# Fitting a helix to a DUF4168 protein

A site that mixes hydrocarbon side chains with polar and charged ones poses a double problem: a binder must cover the nonpolar surface while leaving polar groups either a partner or access to water. The helical surface of the DUF4168 domain-containing protein from Algoriphagus is such a site.

Target: MRKIWMFLFLFGGLNLAAFSQEAAVEEEVTEEDLKKFATVEVMTSEFVEKKTGELKDMILNNEVIEGGARYNEIKVAWGDAAKEAVIKLTDEERTAYKAIKDFQDSLQESVVEYKTELIKDDKVLGVATYNKVNGAIKEDPAMKEKLDQLVAEMKDKDDDGKIKSGE

Starting minibinder, 87 residues: DEFDELEKEFERILNSLEDFAKEYGMDDKDIAKVKNKLVKYIKERLKEVKGGDEKERKKAIRKIKQQLIILIDIFITQFMLIFLAKQ

Predicted complex (target, then binder):
């Protein structure tokens, strides 16, 4: 588990701000710029919650893999022919679990793609604004704090305690 | 007794999850919210099964354990995806 997530972290690190340059930011970050940046952060977080909620439903409400106990057995055995034989994994269960695993494995790319499209959309944020804010928050801890507060406030106003619905 | 043991076991697991999430720079406030919701979920589910006979209680506790394992994996997935998106 941790080794797989370490690969996701390294892969995410390759997405450096290729648009960032050594040149200083010429314009000050406005309140509107920071708000747009925070909006993208919130929308991305909500997208992740929606997708992991879909994953939860695929697992807990699966018509072939009945109940959480069987799913956990299959997950532990998956990819080990001897263990798969011990639990008597059926072809139907193999197909159902693979669909779940493929969906789960697709989420990293889906999240990156979703956020990238938001950043590229000038009506939402725009690449230039993204680079300006992203650069500024790395050099100005007070601005990073303000961004974090904006994100938290937006999440509270959405009343998004999705643990019951998404998790 | 068996309810207390289950609650203690999941609290230890949640503390380890918190350490993992902090290692990857996840927001402490978000981690605490998830931890508190899971603890509340456990307590509410255990109240619902308290009145059953012994056999039904044991079956329900095993089901609760399996559901919680899945929910923890979902939260790990969620936090790792959010962390990735911040990069």
């Amino acid at each position: 588990m941790r080794k797989i997530w370490m690969f996701l972290f390294l892969f995410g690190g390759l997405n450096l701000a290729a648009f960032s340059q050594e040149a200083a930011v010429e314009e000050e970050v406005t309140e509107e710029d920071l708000k747009k940046f925070a909006t993208v952060e919130v929308m991305t977080s909500e997208f992740v919650e929606k997708k992991t909620g879909e994953l939860k439903d695929m697992i807990l409400n699966n018509e072939v893999i009945e109940g959480g106990a069987r799913y956990n057995e299959i997950k532990v055995a998956w990819g080990d022919a001897a263990k798969e034989a011990v639990i008597k994994l059926t072809d139907e269960e193999r197909t159902a679990y693979k669909a779940i695993k493929d969906f789960q494995d697709s989420l990293q790319e889906s999240v990156v793609e979703y956020k990238t499209e938001l950043i590229k959309d000038d009506k939402v944020l725009g690449v230039a604004t993204y680079n300006k804010v992203n650069g500024a928050i790395k050099e100005d801890p007070a601005m990073k704090e303000k961004l974090d507060q904006l994100v938290a406030e937006m999440k509270d106003k959405d009343d998004d305690g999705k643990i019951k619905s998404g998790e | 007794d068996e309810f207390d043991e289950l609650e203690k076991e999941f609290e230890r697991i949640l503390n380890s999850l918190e350490d993992f999430a902090k290692e990857y720079g996840m927001d402490d406030k978000d981690i605490a919210k998830v931890k508190n919701k899971l603890v509340k979920y456990i307590k509410e589910r255990l109240k619902e099964v308290k009145g059953g006979d012994e056999k039904e209680r044991k079956k329900a506790i095993r089901k609760i354990k399996q559901q919680l394992i899945i929910l923890i994996d979902i939260f790990i997935t969620q936090f790792m995806l959010i962390f990735l998106a911040k990069q």

All structures and binding effects described here were computed, not measured.

The binder met the target mainly through its third helix, from Gln66 to Ala85. Mutations always refer to the binder, and each variant was built on the best design so far.

## 1. Gln78Lys

With Gln78Lys in place, predicted binding was about the same as for the starting design. Glutamine had hydrogen-bonded to target Thr52. Lysine lost that bond but lay against target Val48, Glu49 and Thr52 in a shifted pose, forming a salt bridge with Glu49. One polar interaction may have offset the other, and Gln78 stayed.

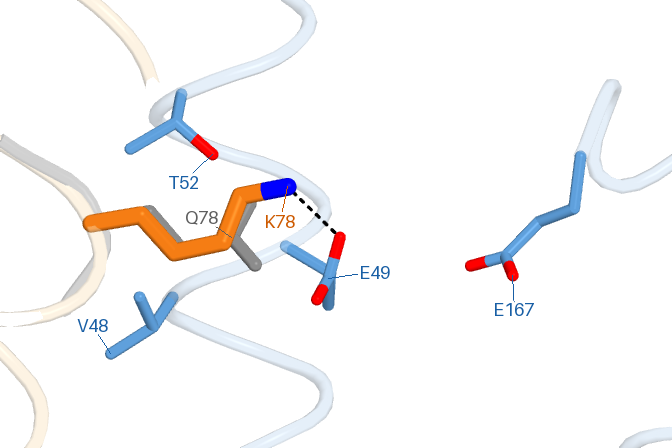
Gln78Lys near target Val48, Glu49 and Thr52, with the old side chain gray, the new one orange and target residues blue. The close-ups each come from a single predicted structure, whose polar contacts are dashed; only those that persist from model to model count as bonds in the text.

## 2. Thr77Val and Leu81Ala

Against the starting design, Thr77Val with Leu81Ala likely lost heavily on predicted binding. Thr77 had hydrogen-bonded to target Gln104, while Leu81 nestled among target Val48, Leu107, Gln108 and Val111. No reliable pose emerged; removing the hydroxyl, shrinking the leucine, or both could have been responsible.

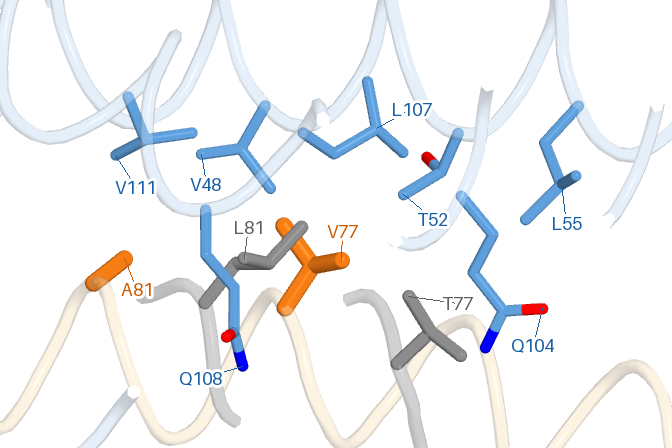
Thr77Val and Leu81Ala with target Val48, Gln104, Leu107, Gln108 and Val111.

## 3. Phe20Gln and Gln66Phe

When Phe20Gln and Gln66Phe were introduced, predicted binding declined. Phe20, in the first helix, had touched target Arg2, and Gln66 had hydrogen-bonded to target Asn72. A phenyl ring cannot make that bond, but the new complex was too uncertain to interpret.

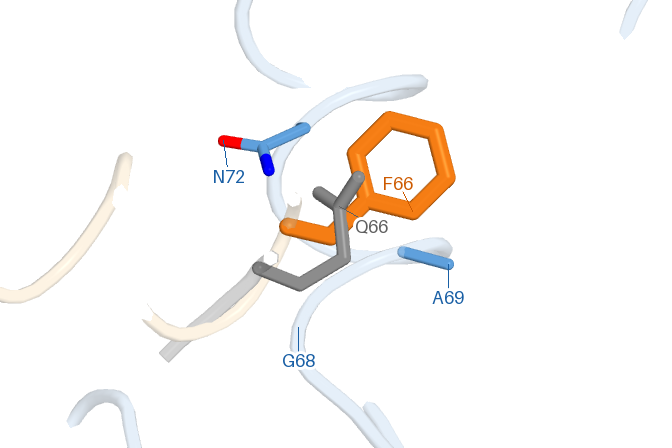
Gln66Phe with target Gly68, Ala69 and Asn72.

## 4. Phe75Tyr and Gln78Thr

With Phe75Tyr and Gln78Thr in place, computed binding was roughly unchanged. Neither ring at position 75 engaged the target steadily. Threonine preserved the hydrogen bond to target Thr52 and reached target Val48, but the binder moved and its Thr77 lost the bond to target Gln104. The pair was not kept.

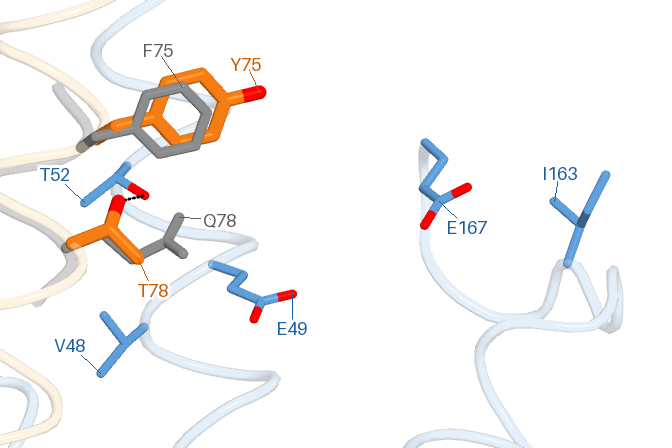
Phe75Tyr and Gln78Thr with target Val48, Glu49 and Thr52.

## 5. Leu71Ala

Against the starting design, Leu71Ala likely lost on predicted binding. Leucine had rested against target Lys56, whose methylene chain offers nonpolar surface despite its charged tip. Alanine was probably too short to cover it, although the variant could not be placed with confidence.

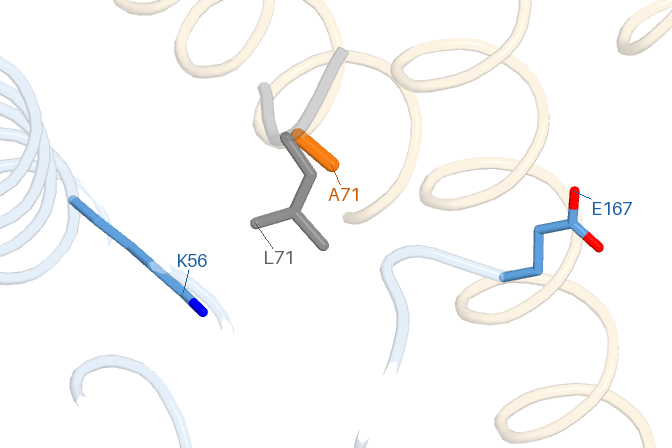
Leu71Ala with target Lys56 and Glu167.

## 6. Ile70Ser and Phe75Met

When Ile70Ser and Phe75Met were introduced, predicted binding fell sharply, leaving no dependable pose. Ile70 had sat among target Ile59, Leu60, Gly68 and Tyr71, whereas Phe75 had no lasting partner. A small hydroxyl side chain in that hydrophobic patch seemed the likelier cause, though it was not tested alone.

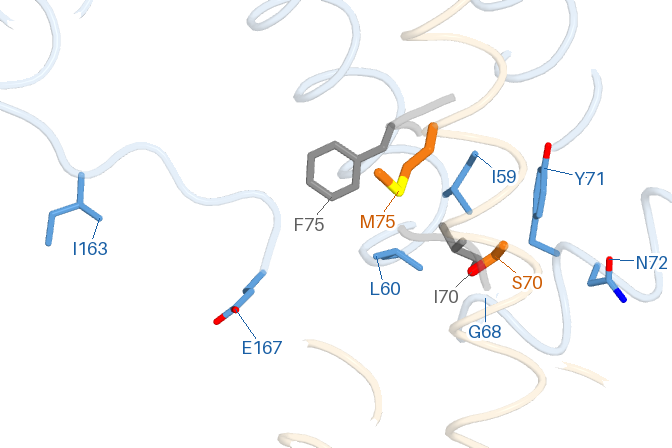
Ile70Ser and Phe75Met with target Ile59, Leu60, Gly68 and Tyr71.

## 7. Lys29Arg and Thr77Leu

With Lys29Arg and Thr77Leu in place, predicted binding was stronger than for the starting design. In a shifted pose, Leu77 traded threonine's hydrogen bond to target Gln104 for packing against that residue and target Thr52. Position 29, in the second helix, had no steady contact before or after. The larger nonpolar side chain plausibly helped, but the effects were not separated. Both mutations were carried forward.

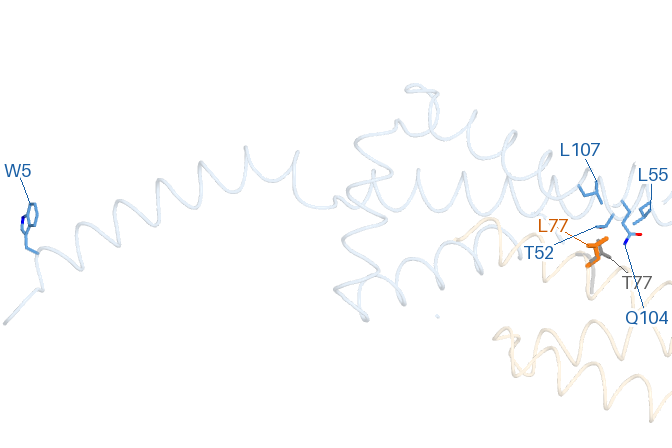
Thr77Leu with target Thr52, Leu55, Gln104 and Leu107.

## 8. Leu77Phe and Leu81Tyr

Against the best design so far, Leu77Phe with Leu81Tyr likely lost by a wide margin in computed binding. Leu77 had fitted against target Thr52 and Gln104, and Leu81 against target Val48, Leu107 and Gln108. Two rigid rings may have overcrowded this surface, though no trustworthy structure was available to show it.

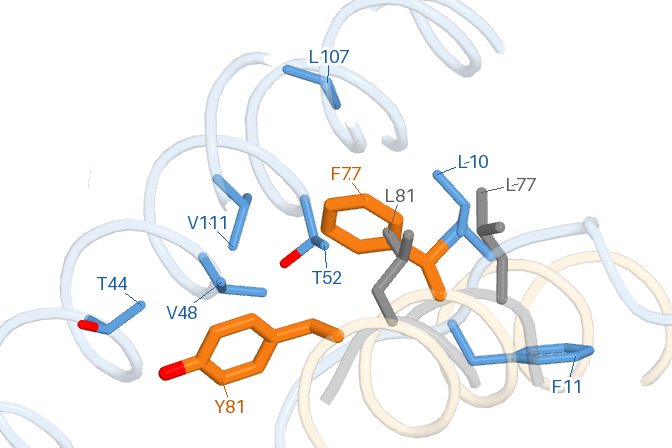
Leu77Phe and Leu81Tyr with target Val48, Thr52, Leu107 and Val111.

## 9. Arg29Asp and Ala85Leu

When Arg29Asp and Ala85Leu were introduced, modelled binding declined. Leu85 kept the backbone hydrogen bond to target Lys115 and added contact with target Val111 and Val112, while position 29 remained unengaged. The pose changed, but the contacts did not explain the loss.

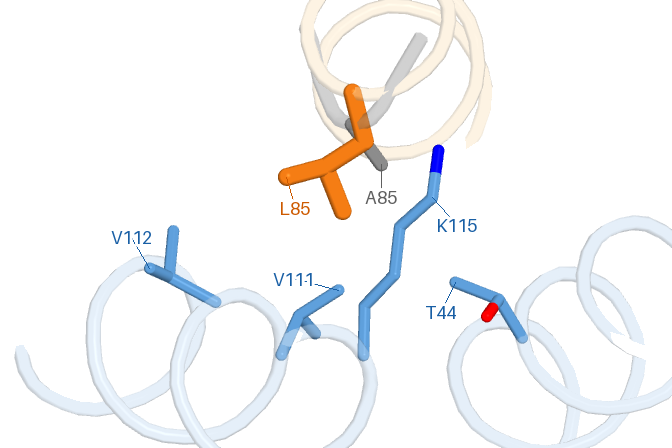
Ala85Leu with target Val111, Val112 and Lys115.

## 10. Glu9Phe

With Glu9Phe in place, predicted binding was stronger than for the best design so far. Neither residue at this first-helix position touched the target consistently, so any effect was presumably indirect, perhaps through the binder's fold or charge. Phe9 was retained.

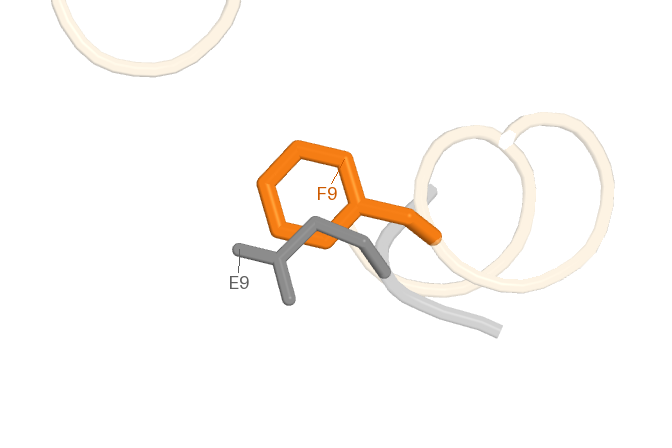
Glu9Phe, with no target residue near enough to draw.

## 11. Gln78Thr

Against the best design so far, Gln78Thr alone likely lost on predicted binding. Like glutamine, threonine contacted target Glu49 and Thr52 and hydrogen-bonded to the latter. The binder shifted and even gained packing elsewhere, including Ile74 against target Leu55, so the contacts offered no clear reason.

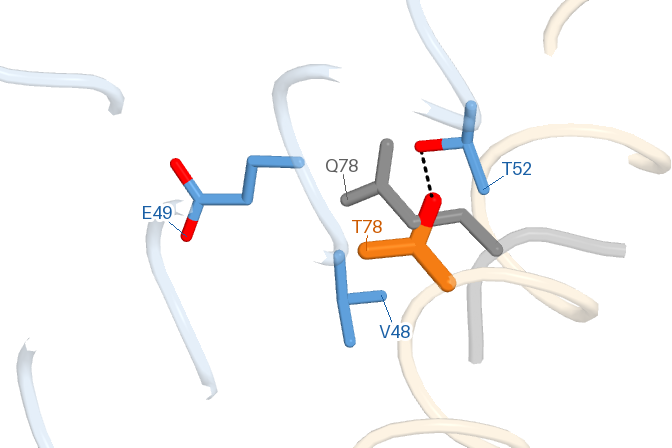
Gln78Thr with target Val48, Glu49 and Thr52.

## 12. Lys33Met and Lys35Arg

When Lys33Met and Lys35Arg were introduced into the second helix, predicted binding improved. Lys33 had formed a salt bridge with target Asp159; neither Met33 nor Arg35 had a steady partner. A bridge that had appeared between binder Arg29 and target Asp156 also vanished. These ion pairs were apparently dispensable, though the gain remained unexplained. Both mutations were kept.

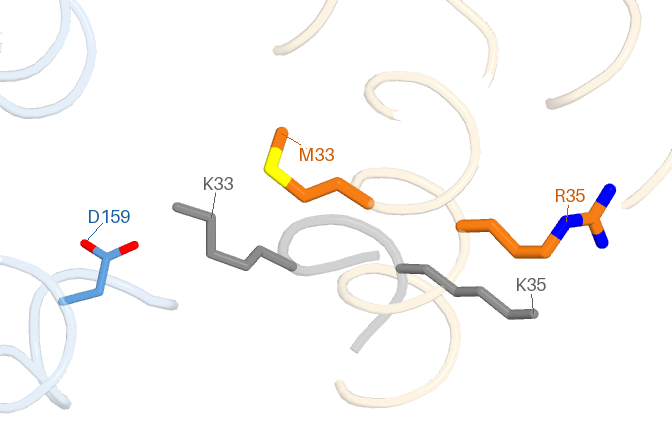
Lys33Met and Lys35Arg with target Asp159.

## 13. Ile70Val and Ile82Lys

With Ile70Val and Ile82Lys in place, computed binding was weaker than for the best design so far. Valine, one carbon smaller, still reached target Ile59, Leu60 and Tyr71 but lost Gly68 and Asn72. In the altered pose, Lys82 retained isoleucine's contacts with target Ser45 and Val48, adding a hydrogen bond to Ser45 and a salt bridge to target Glu49. Thinner packing, or the cost of desolvating lysine, may have outweighed these additions.

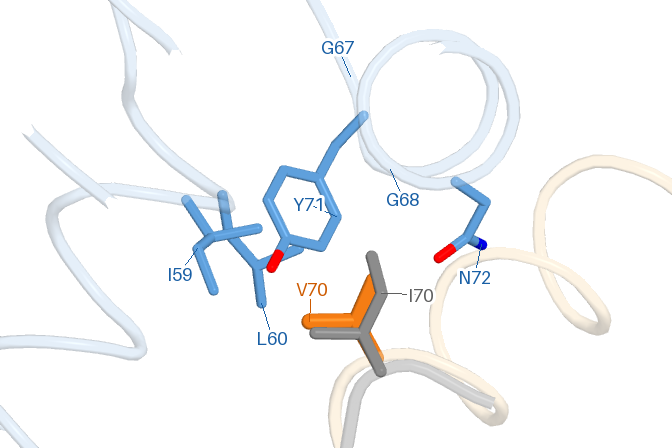
Ile70Val with target Ile59, Leu60, Gly68, Tyr71 and Asn72.

## 14. Val34Ala and Ile70Val

Against the best design so far, Val34Ala with Ile70Val likely lost heavily on predicted binding. Val70 again fell short of target Gly68 and Asn72, and binder Gln66 left Gly68 as the pose moved. Position 34 made no steady target contact, so alanine may have added to the loss by loosening the binder's own packing.

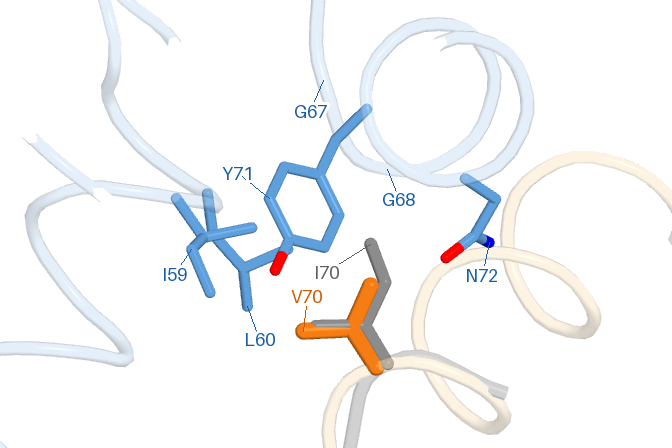
Ile70Val beside target Ile59, Leu60, Gly68, Tyr71 and Asn72.

## 15. Gln67Lys and Gln78Thr

When Gln67Lys and Gln78Thr were introduced, predicted binding dropped steeply. Gln67 had only grazed target Leu60 and Gly67; lysine settled against Leu60, and binder Gln66 lost contact with target Gly68. Thr78 kept glutamine's partners. A charge beside the hydrophobic patch may have compounded the cost seen for threonine in variant 11.

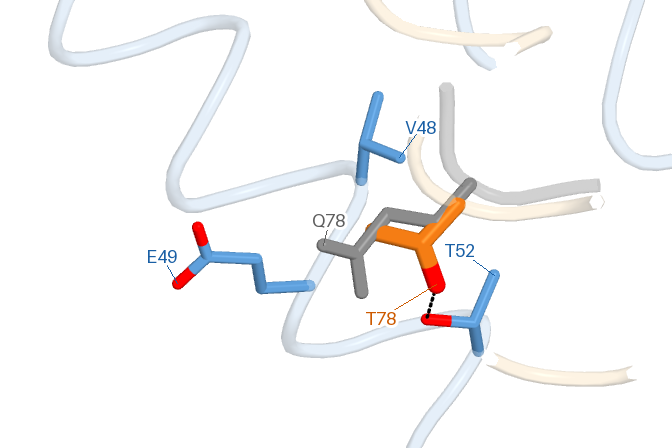
Gln78Thr beside target Val48, Glu49 and Thr52.

## 16. Met33Lys and Asp73Glu

With Met33Lys and Asp73Glu in place, modelled binding was weaker than for the best design so far. Lys33 regained its salt bridge with target Asp159, and Glu73 preserved aspartate's bridge to target Lys75. Either the partial reversal of variant 12 or the longer acid could have been responsible.

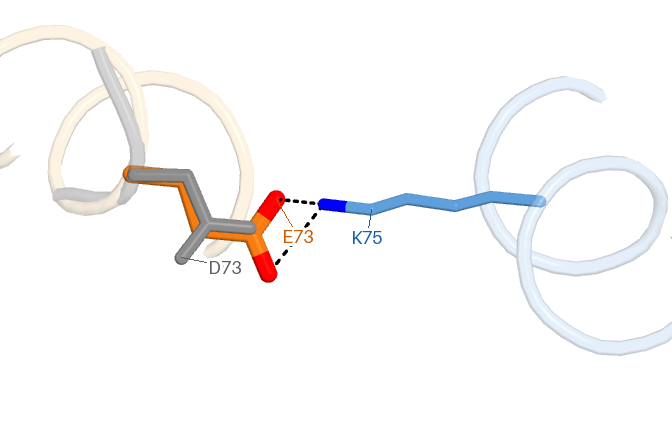
Asp73Glu with target Lys75.

## 17. Lys63Phe and Gln66Thr

Against the best design so far, Lys63Phe with Gln66Thr likely lost by a large margin in predicted binding. Lys63 had brushed target Glu66, while phenylalanine found no stable partner. Thr66 stayed against target Gly68 and Ala69 but lost both backbone and side-chain hydrogen bonds to target Asn72. The binder shifted, parting its Leu71 from target Lys56. The missing bonds were a plausible, unisolated cause.

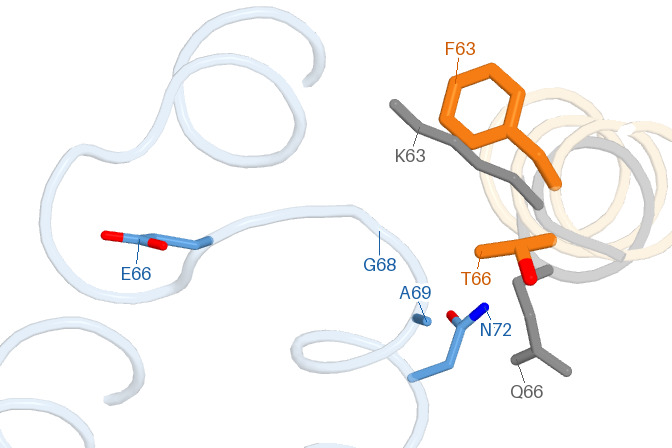
Lys63Phe and Gln66Thr with target Glu66, Gly68, Ala69 and Asn72.

## What the target wants from a binder

Variant 12 was the best overall, with far stronger predicted binding than the start and a confidently modelled interface. It carried Glu9Phe, Lys29Arg, Lys33Met, Lys35Arg and Thr77Leu.

Final sequence: DEFDELEKFFERILNSLEDFAKEYGMDDRDIAMVRNKLVKYIKERLKEVKGGDEKERKKAIRKIKQQLIILIDIFILQFMLIFLAKQ

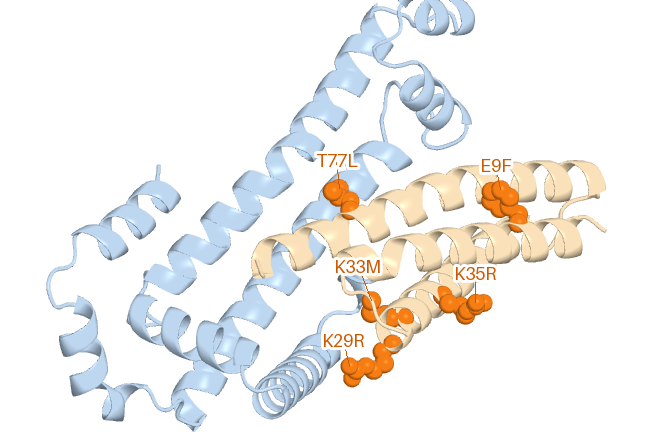
The final complex, with the target pale blue, the binder pale orange and side chains that differ from the start as orange spheres.

The predictions favored a helix with a face of large aliphatic side chains: Ile70 against target Ile59, Leu60 and Tyr71; Leu71 and Ile74 along target Lys56; Leu77 between target Thr52 and Gln104; and Leu81 and Ile82 around target Val48. Polar links completed the face, joining binder Gln66 to target Asn72, binder Asp73 to target Lys75, binder Gln78 to target Thr52, and the backbone of binder Ala85 to target Lys115.

They disfavored variants that shortened binder positions 70, 71 or 81, put aromatic rings at both 77 and 81, or replaced Gln66, although most of this evidence came from paired mutations. Position 78 was more tolerant, yet nothing tried there surpassed glutamine. Added salt bridges did not reliably strengthen predicted binding, while Glu9Phe suggested that positions away from the interface also deserved attention.